# Minibinder variants against a BEACH domain-containing protein

A binder at this site has to cover exposed hydrophobic side chains while accommodating the acidic ones beside them, which are costly to bury without a polar partner. The target was a BEACH domain-containing protein from Alphaproteobacteria, possibly a single domain of it. All structures and binding effects described here were computed, not measured.

Target sequence: MTRFPSSAVDDAGGYDQRQAALSYVAEAFAEAMLAGIESDSFAHAALSAALHELVSTFGEEEVALFVERLPKRLRNGEFSTGARH

Starting minibinder, 94 residues: HINEENLTTPEKERLYVKRNGLSRETLMRLAELLVRKTEEANAERPLEEFRELLKQLKEIIKELEEKPMTPKLMIRIYKELRKIHKKFKEVAAQ

Structure prediction before any mutation:
């Protein structure tokens, strides 16, 4: 169900809960865009808010372990829309 | 973060697209959100202004489905969607 065997942070919520959360996040991005808020400003705020919530739930160490995996995922193009394979 | 004063017009358009995350998929999500909101409002209180907004949204969705997404087209559609959103809020508040 998740893309990786993972920490508790990756397993937060079941499949249905994650799909519902993704819908709420997508609508928040859409509403902000419609209100004229630049995407990078909203994305930075959303990231900061998400990290605060995750730390509150799981503690700094668990969240840090999750975050340590992100640089490799970024450089592998997991979040890219462009020409990286 | 980026100094825009030395950019050509096409460079400004690409930067705008990037900063606002514009793509066919993103613009379609905006249009579909507005369709849902406007349909819900029209179902609760039918108004010709909501029906007109839905007609405009249908035309935009057709463009999104049929046309190549150039920066200029994406920016125009985005600005049209923002105008529709503003009009929707005005009508819904009556």
């Amino acid at each position: 169900m998740t893309r990786f065997p993972s920490s508790a942070v990756d397993d937060a919520g079941g499949y249905d809960q994650r799909q519902a959360a993704l819908s709420y996040v997508a609508e928040a991005f859409a509403e902000a865009m419609l209100a004229g808020i630049e995407s990078d400003s909203f994305a930075h705020a959303a990231l900061s808010a998400a990290l605060h919530e995750l730390v509150s739930t799981f503690g700094e160490e668990e969240v840090a372990l999750f975050v340590e995996r992100l640089p490799k995922r970024l450089r592998n193009g997991e979040f890219s829309t462009g020409a990286r394979h | 973060h980026i100094n825009e004063e030395n950019l050509t017009t096409p460079e400004k358009e690409r930067l705008y697209v990037k900063r606002n995350g514009l793509s066919r998929e993103t613009l379609m999500r905006l249009a579909e959100l507005l369709v849902r909101k406007t349909e819900e409002a029209n179902a609760e209180r039918p108004l010709e202004e909501f029906r007109e907004l839905l007609k405009q949204l249908k035309e935009i969705i057709k463009e999104l489905e049929e046309k190549p997404m150039t920066p200029k087209l994406m920016i125009r559609i985005y600005k049209e969607l923002r105008k529709i959103h503003k009009k929707f809020k005005e009508v819904a508040a009556q």

On the target, one helix presented Ala30, Met33 and Leu34 beside Glu27 and Glu31, then led into a loop at Gly36, Ile37 and Glu38. The starting binder met this site mainly through helices 2 and 4. Each variant was made from, and compared with, the working design, meaning the best so far. Mutations always refer to the binder.

## Gly21 to Asp, Leu30 to Arg

Gly21 to Asp with Leu30 to Arg weakened predicted binding. Leu30, in helix 2, had rested against target Ala30, Met33 and Leu34, while loop residue Gly21 grazed target Met33 and Ser39. The variant could not be placed reliably, so its contacts were unknown. A charge facing that hydrophobic patch was one plausible cost.

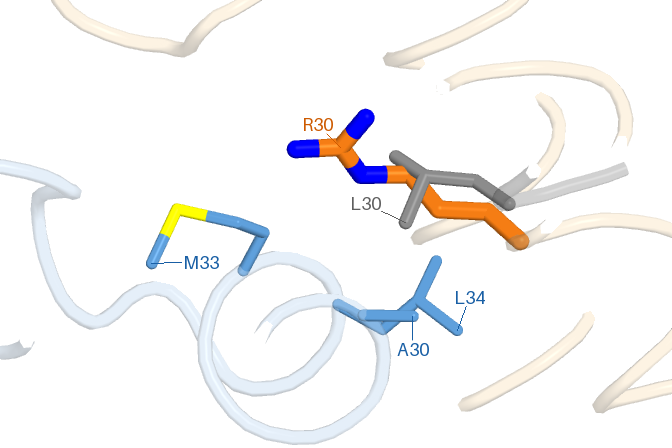
Leu30 to Arg beside target Ala30, Met33 and Leu34, with the old side chain gray, the new one orange and target residues blue. These views use one predicted model apiece and draw its polar contacts as dashes; a bond that most other predictions lack is treated as absent in the text.

## Arg19 to Tyr, Arg36 to Tyr

For Arg19 to Tyr with Arg36 to Tyr, the prediction was essentially unchanged binding. Position 36 in helix 2 lost its salt bridge to target Glu27, and position 19 in helix 1 remained a marginal contact. That bridge seemed dispensable here, as exposed ion pairs often are.

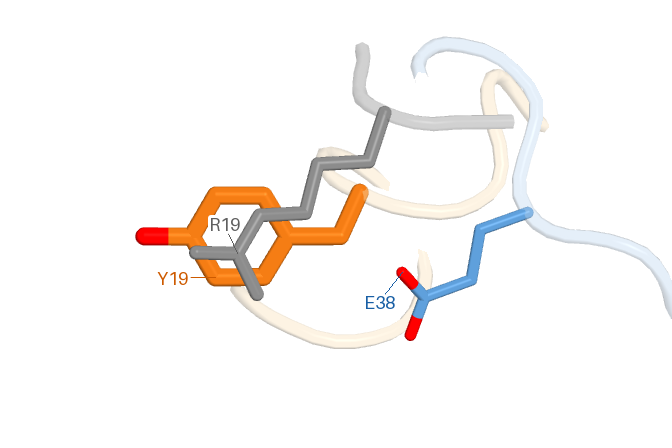
Arg19 to Tyr near target Glu38.

## Leu30 to Ala, His85 to Gln

Leu30 to Ala with His85 to Gln outperformed the working design in the predictions, and both were carried forward. Binder Ala30 touched only target Leu34. Gln85, in helix 4, also touched that leucine but lacked histidine's hydrogen bond to target Glu31. Elsewhere, binder Arg29 and Arg82 gained hydrogen bonds to the backbone of target Ala26 and Leu34, respectively. The smaller alanine may have let the helices settle closer, although neither mutation was tested alone.

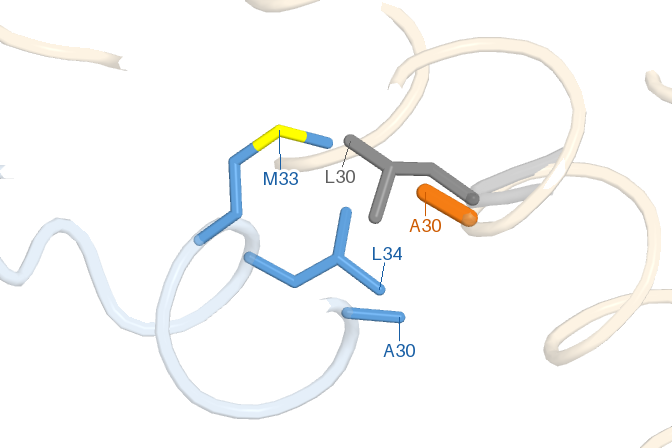
Leu30 to Ala facing target Ala30, Met33 and Leu34.

## Arg14 to Glu, Lys37 to Arg

Arg14 to Glu with Lys37 to Arg lowered computed affinity. Position 14 in helix 1 had no persistent target contact either way, and Arg37 in helix 2 kept lysine's salt bridge to target Glu31. Binder Arg29 lost its hydrogen bond to target Ala26, but contacts at the mutated positions did not explain the decline.

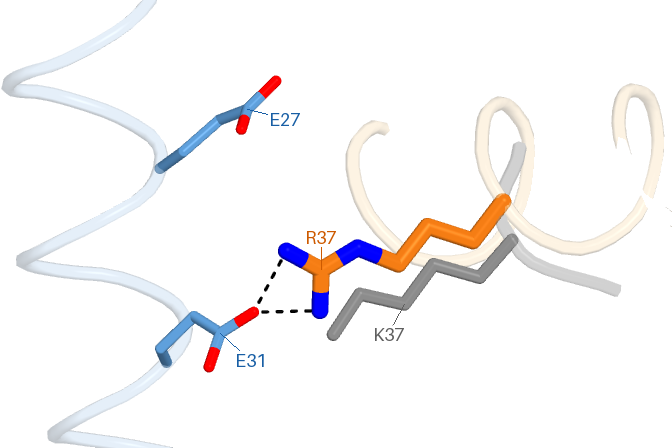
Lys37 to Arg near target Glu27 and Glu31.

## Asn20 to Phe, Leu33 to Tyr

For Asn20 to Phe with Leu33 to Tyr, the prediction was stronger binding, and both joined the working design. In helix 1, Phe20 lay against target Gly36, Ile37 and Glu38, a loop that asparagine had only brushed. In helix 2, Tyr33 kept leucine's contacts with target Glu27, Ala30 and Glu31, reached target Leu34 and hydrogen-bonded to Glu31. Tyrosine plausibly suited this boundary because its ring covers nonpolar surface while its hydroxyl can partner a carboxylate.

Binder Arg19 also gained a salt bridge to target Glu38, and binder Leu27 met target Met33, while the binder's Arg29 hydrogen bond and Lys37 salt bridge disappeared. Either ring, or both, could have supplied the benefit.

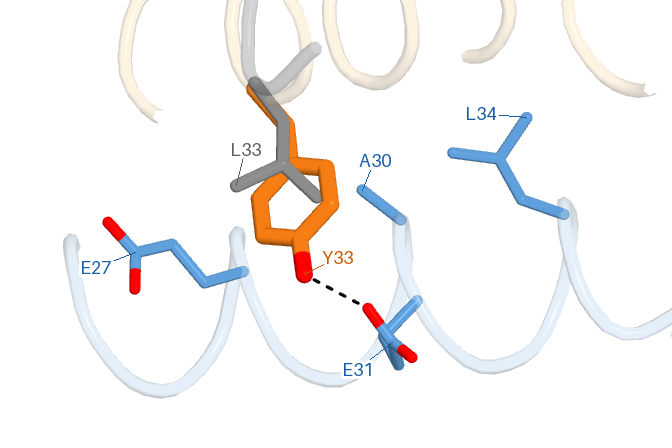
Leu33 to Tyr beside target Glu27, Ala30, Glu31 and Leu34.

## Gly21 to Ala, Arg36 to Lys

Gly21 to Ala with Arg36 to Lys roughly matched the working design in predicted binding and was not kept. Ala21 skimmed target Ser39 as glycine had, and Lys36 preserved the salt bridge to target Glu27, consistent with two conservative exchanges.

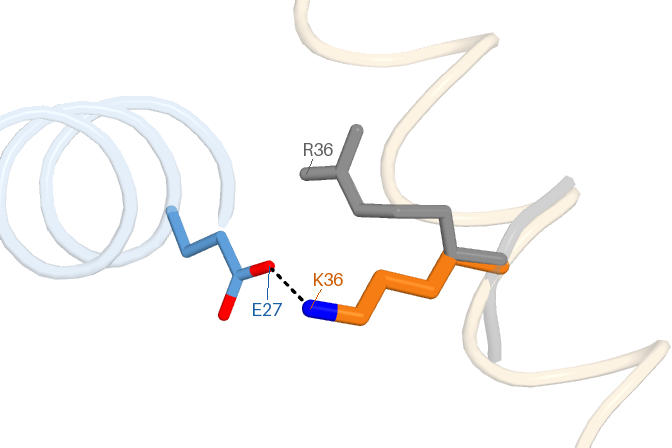
Arg36 to Lys beside target Glu27.

## Ala30 to Val, Leu34 to Asp

Ala30 to Val with Leu34 to Asp greatly weakened predicted binding. Both helix 2 residues had touched target Leu34, and the variant had no dependable modelled placement. Aspartate probably put a charge against that leucine, and the branched valine may have added crowding.

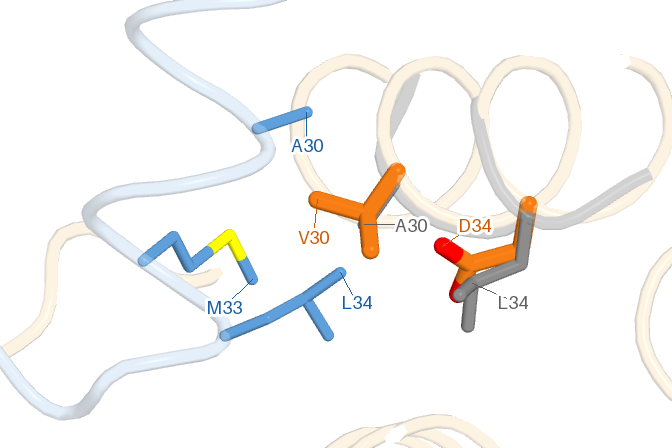
Ala30 to Val and Leu34 to Asp, laid onto the earlier design's pose, near target Ala30, Met33 and Leu34.

## Thr26 to Met, Tyr33 to Leu

For Thr26 to Met with Tyr33 to Leu, the prediction was reduced binding. Met26 in helix 2 reached target Phe29 as well as Met33, but binder Leu33 touched only target Glu31, without a hydrogen bond. Binder Lys37 regained its salt bridge, while Leu27 lost its target contact. Losing tyrosine's broad coverage probably outweighed the additions.

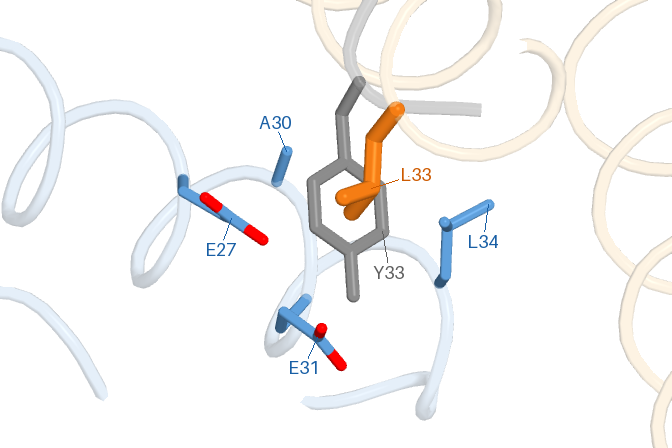
Tyr33 to Leu beside target Glu27, Ala30, Glu31 and Leu34.

## Phe20 to Tyr, Gln85 to His

Phe20 to Tyr with Gln85 to His surpassed the working design in predicted binding, and both were carried forward. Tyr20 covered the same target loop residues as phenylalanine. His85 stayed against target Leu34 and restored the hydrogen bond to target Glu31, making it the likelier, though unproven, source of the gain.

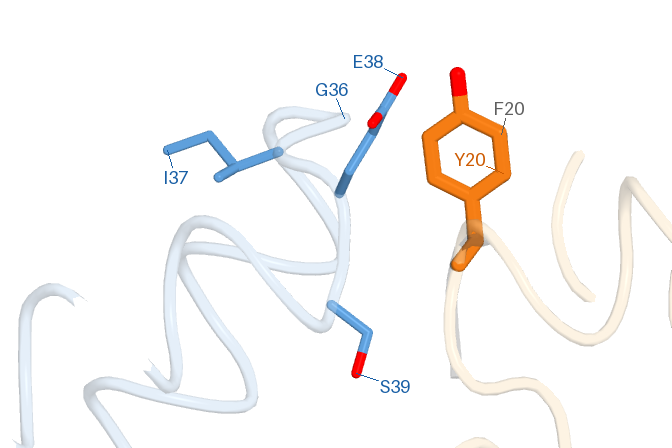
Phe20 to Tyr alongside target Gly36, Ile37, Glu38 and Ser39.

## Ala30 to Leu, His85 to Leu

Ala30 to Leu with His85 to Leu sharply lowered computed affinity. Leu85 could not hydrogen-bond to target Glu31. Leu30 touched more of the hydrophobic patch than alanine, yet binder Leu27 lost target Met33, and binder Arg29 lost target Ala26 and Phe29. Extra bulk may have propped helix 2 away from the surface.

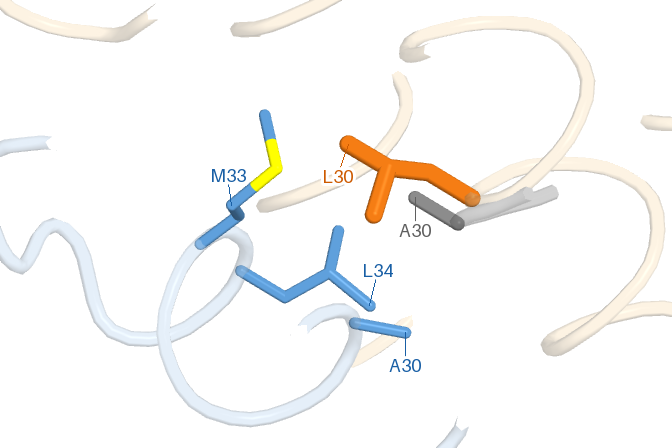
Ala30 to Leu facing target Ala30, Met33 and Leu34.

## Tyr78 to Ile, Leu81 to Phe

For Tyr78 to Ile with Leu81 to Phe, both in helix 4, the prediction was weaker binding. Ile78 still touched target Met33 but had no hydroxyl to bond with its backbone. Phe81 pressed more fully on target Leu34, binder Arg82 moved a backbone hydrogen bond from target Leu34 to Met33, and binder Leu27 and Arg29 lost contacts. Added hydrophobic packing apparently did not compensate.

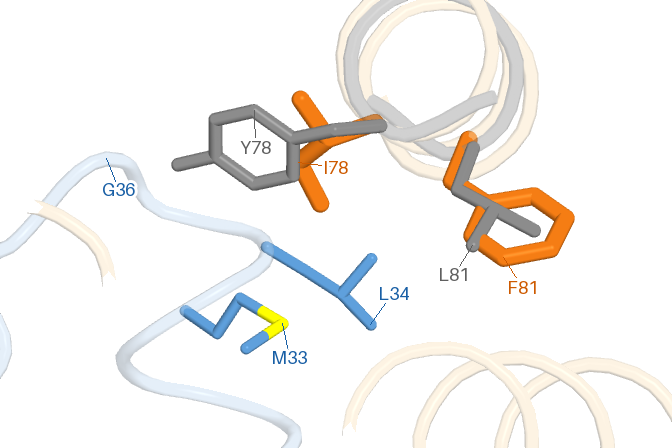
Tyr78 to Ile and Leu81 to Phe near target Met33, Leu34 and Gly36.

## Arg19 to His, His85 to Tyr

Arg19 to His with His85 to Tyr underperformed the working design in the predictions. His19 kept a backbone hydrogen bond with target Ser39 but lost arginine's packing and salt bridge with target Glu38. Tyr85 still hydrogen-bonded to target Glu31, so the missing charge pair seemed the more likely cause.

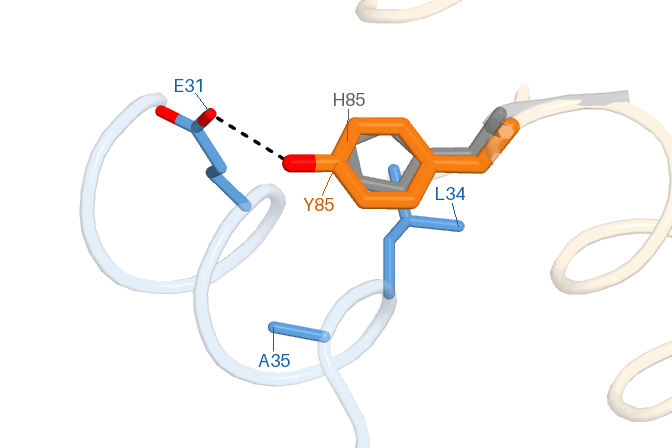
His85 to Tyr beside target Glu31, Leu34 and Ala35.

## Tyr20 to Asn, Tyr78 to His

Tyr20 to Asn with Tyr78 to His weakened modelled binding. His78 preserved both the packing and the backbone hydrogen bond at target Met33, although binder Leu27 lost contact there. Asn20 no longer covered target Gly36, Ile37 and Glu38, suggesting that this loop was better served by a broad ring.

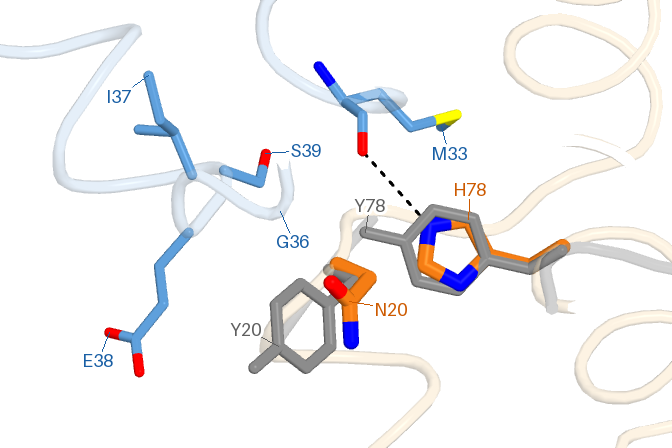
Tyr20 to Asn and Tyr78 to His near target Met33 and Gly36 through Ser39.

## Arg19 to Tyr, Leu27 to Phe

For Arg19 to Tyr with Leu27 to Phe, the prediction was reduced binding. Phe27 in helix 2 touched target Met33 as leucine had, while Tyr19 gave up the salt bridge to target Glu38. Tyr19 had perhaps been tolerated earlier because the starting design had no such bridge to lose.

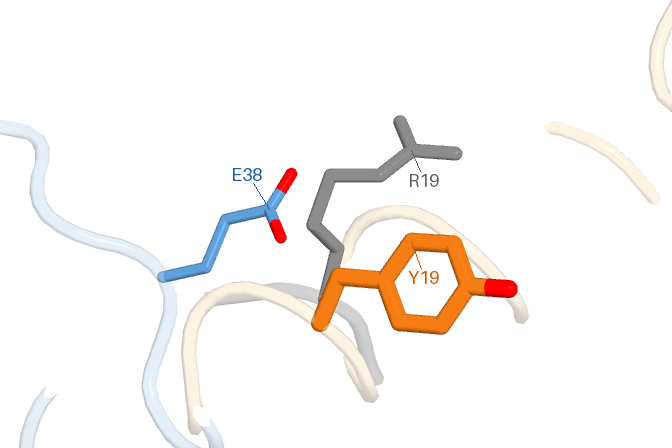
Arg19 to Tyr beside target Glu38.

## Gly21 to Phe, Thr26 to Lys

Gly21 to Phe with Thr26 to Lys fell far below the working design in predicted binding. Phe21 rested on target Ser39 and Lys26 remained against target Met33, but binder Arg29 lost target Ala26 and Phe29. A bulky loop residue, or a charge beside methionine, may have disturbed the seating of helix 2.

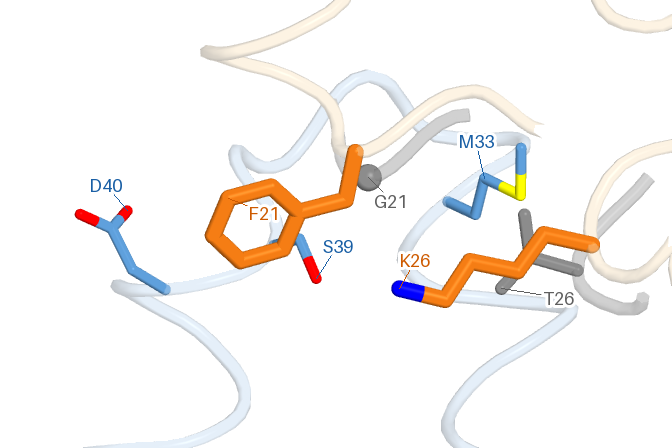
Gly21 to Phe and Thr26 to Lys near target Met33, Ser39 and Asp40.

## Leu22 to Phe, Glu25 to Asp

Leu22 to Phe with Glu25 to Asp greatly weakened predicted binding. Loop residue Phe22 made fuller contact with target Met33, while Asp25 in helix 2 lost a glancing contact with target Thr81. These small differences hardly explained so large a drop, though binder Arg29 again came away from target Ala26 and Phe29.

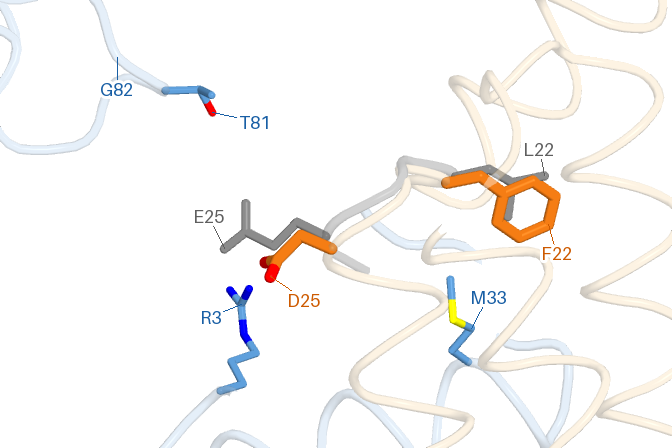
Leu22 to Phe and Glu25 to Asp with target Arg3, Met33, Thr81 and Gly82.

## Ala30 to Leu, Tyr33 to His

For Ala30 to Leu with Tyr33 to His, the prediction was lower affinity. His33 kept the hydrogen bond to target Glu31 but did not reach target Leu34. Binder Leu30 again spread across the hydrophobic patch while its neighbours Leu27 and Arg29 lost their packing, supporting the idea of crowding.

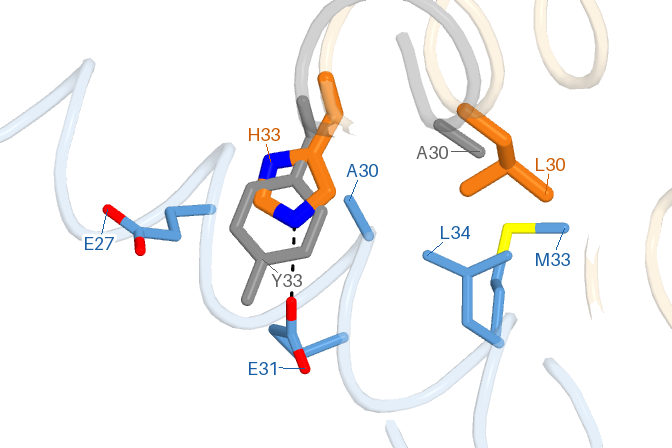
Ala30 to Leu and Tyr33 to His facing target Glu27, Ala30, Glu31, Met33 and Leu34.

## Arg19 to Lys, Tyr20 to Phe

Arg19 to Lys with Tyr20 to Phe was about level with the working design in the predictions and was not adopted. Lys19 reproduced arginine's contacts with target Glu38 and Ser39, and Phe20 covered the same loop. A positive charge and an aromatic ring appeared sufficient.

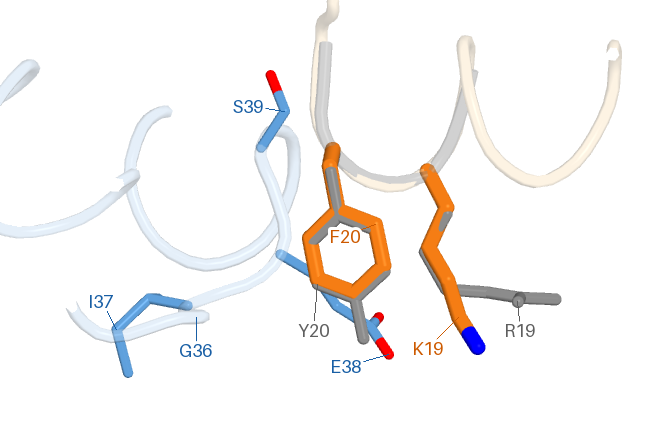
Arg19 to Lys and Tyr20 to Phe alongside target Gly36 through Ser39.

## Gly21 to Gln, Ala30 to Ile

Gly21 to Gln with Ala30 to Ile sharply reduced modelled binding. Gln21 leaned on target Ser39, and Ile30 met target Ala30, Met33 and Leu34. Binder Leu27 and Arg29, however, lost target Met33 and Ala26, respectively. Crowding at position 30 was again plausible, though replacing the flexible glycine could also have contributed.

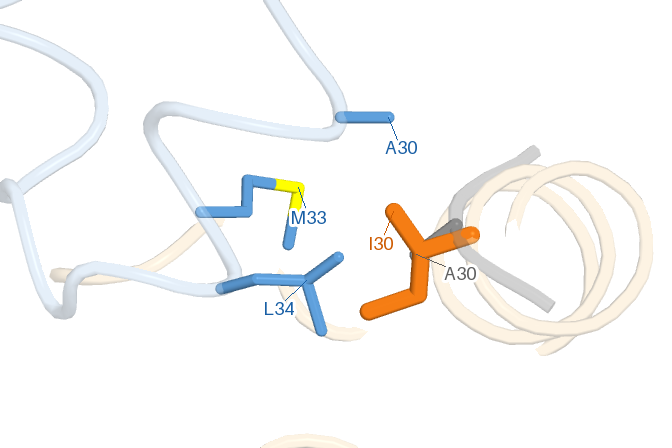
Ala30 to Ile facing target Ala30, Met33 and Leu34.

## Asn20 to Tyr, Leu30 to Ala and Leu33 to Tyr together

The best design overall was the one produced by Phe20 to Tyr with Gln85 to His. It differed from the start by Tyr20, Ala30 and Tyr33, was predicted to bind far better, and had a confidently modelled interface.

Final sequence: HINEENLTTPEKERLYVKRYGLSRETLMRAAEYLVRKTEEANAERPLEEFRELLKQLKEIIKELEEKPMTPKLMIRIYKELRKIHKKFKEVAAQ

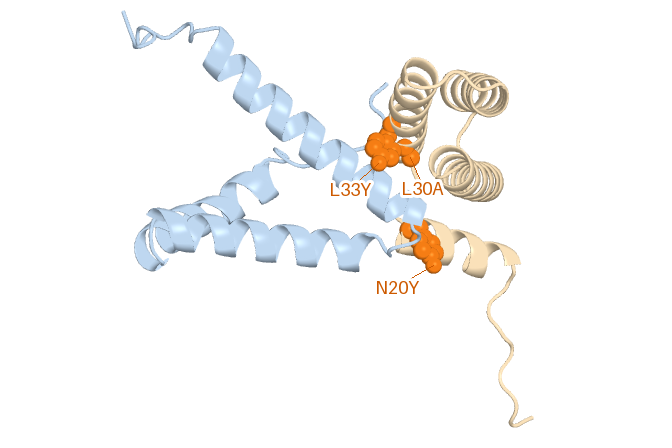
The whole final complex, with the target pale blue, the binder pale orange and side chains that differ from the start as orange spheres.

## What the target wanted from a binder

Because mutations came in pairs, preferences at single positions remained inferences. Over target Met33 and Leu34, the predictions favored a small alanine at binder position 30, surrounded by binder Thr26, Leu27 and Leu34. Beside these, they favored binder Tyr33 and His85, rings that both packed and hydrogen-bonded to target Glu31. Binder Tyr78 and Arg82 supplied hydrogen bonds to the target backbone. The target loop was best matched by tyrosine or phenylalanine at binder position 20, with arginine or lysine at 19 to pair with target Glu38.

The predictions disfavored designs with charges facing the hydrophobic patch at binder positions 26, 30 or 34, larger residues at 30, bulky replacements at 21 or 22, or purely nonpolar residues at 33, 78 or 85. Extra local contact generally failed to pay when binder Leu27 or Arg29 lost their packing against the target helix.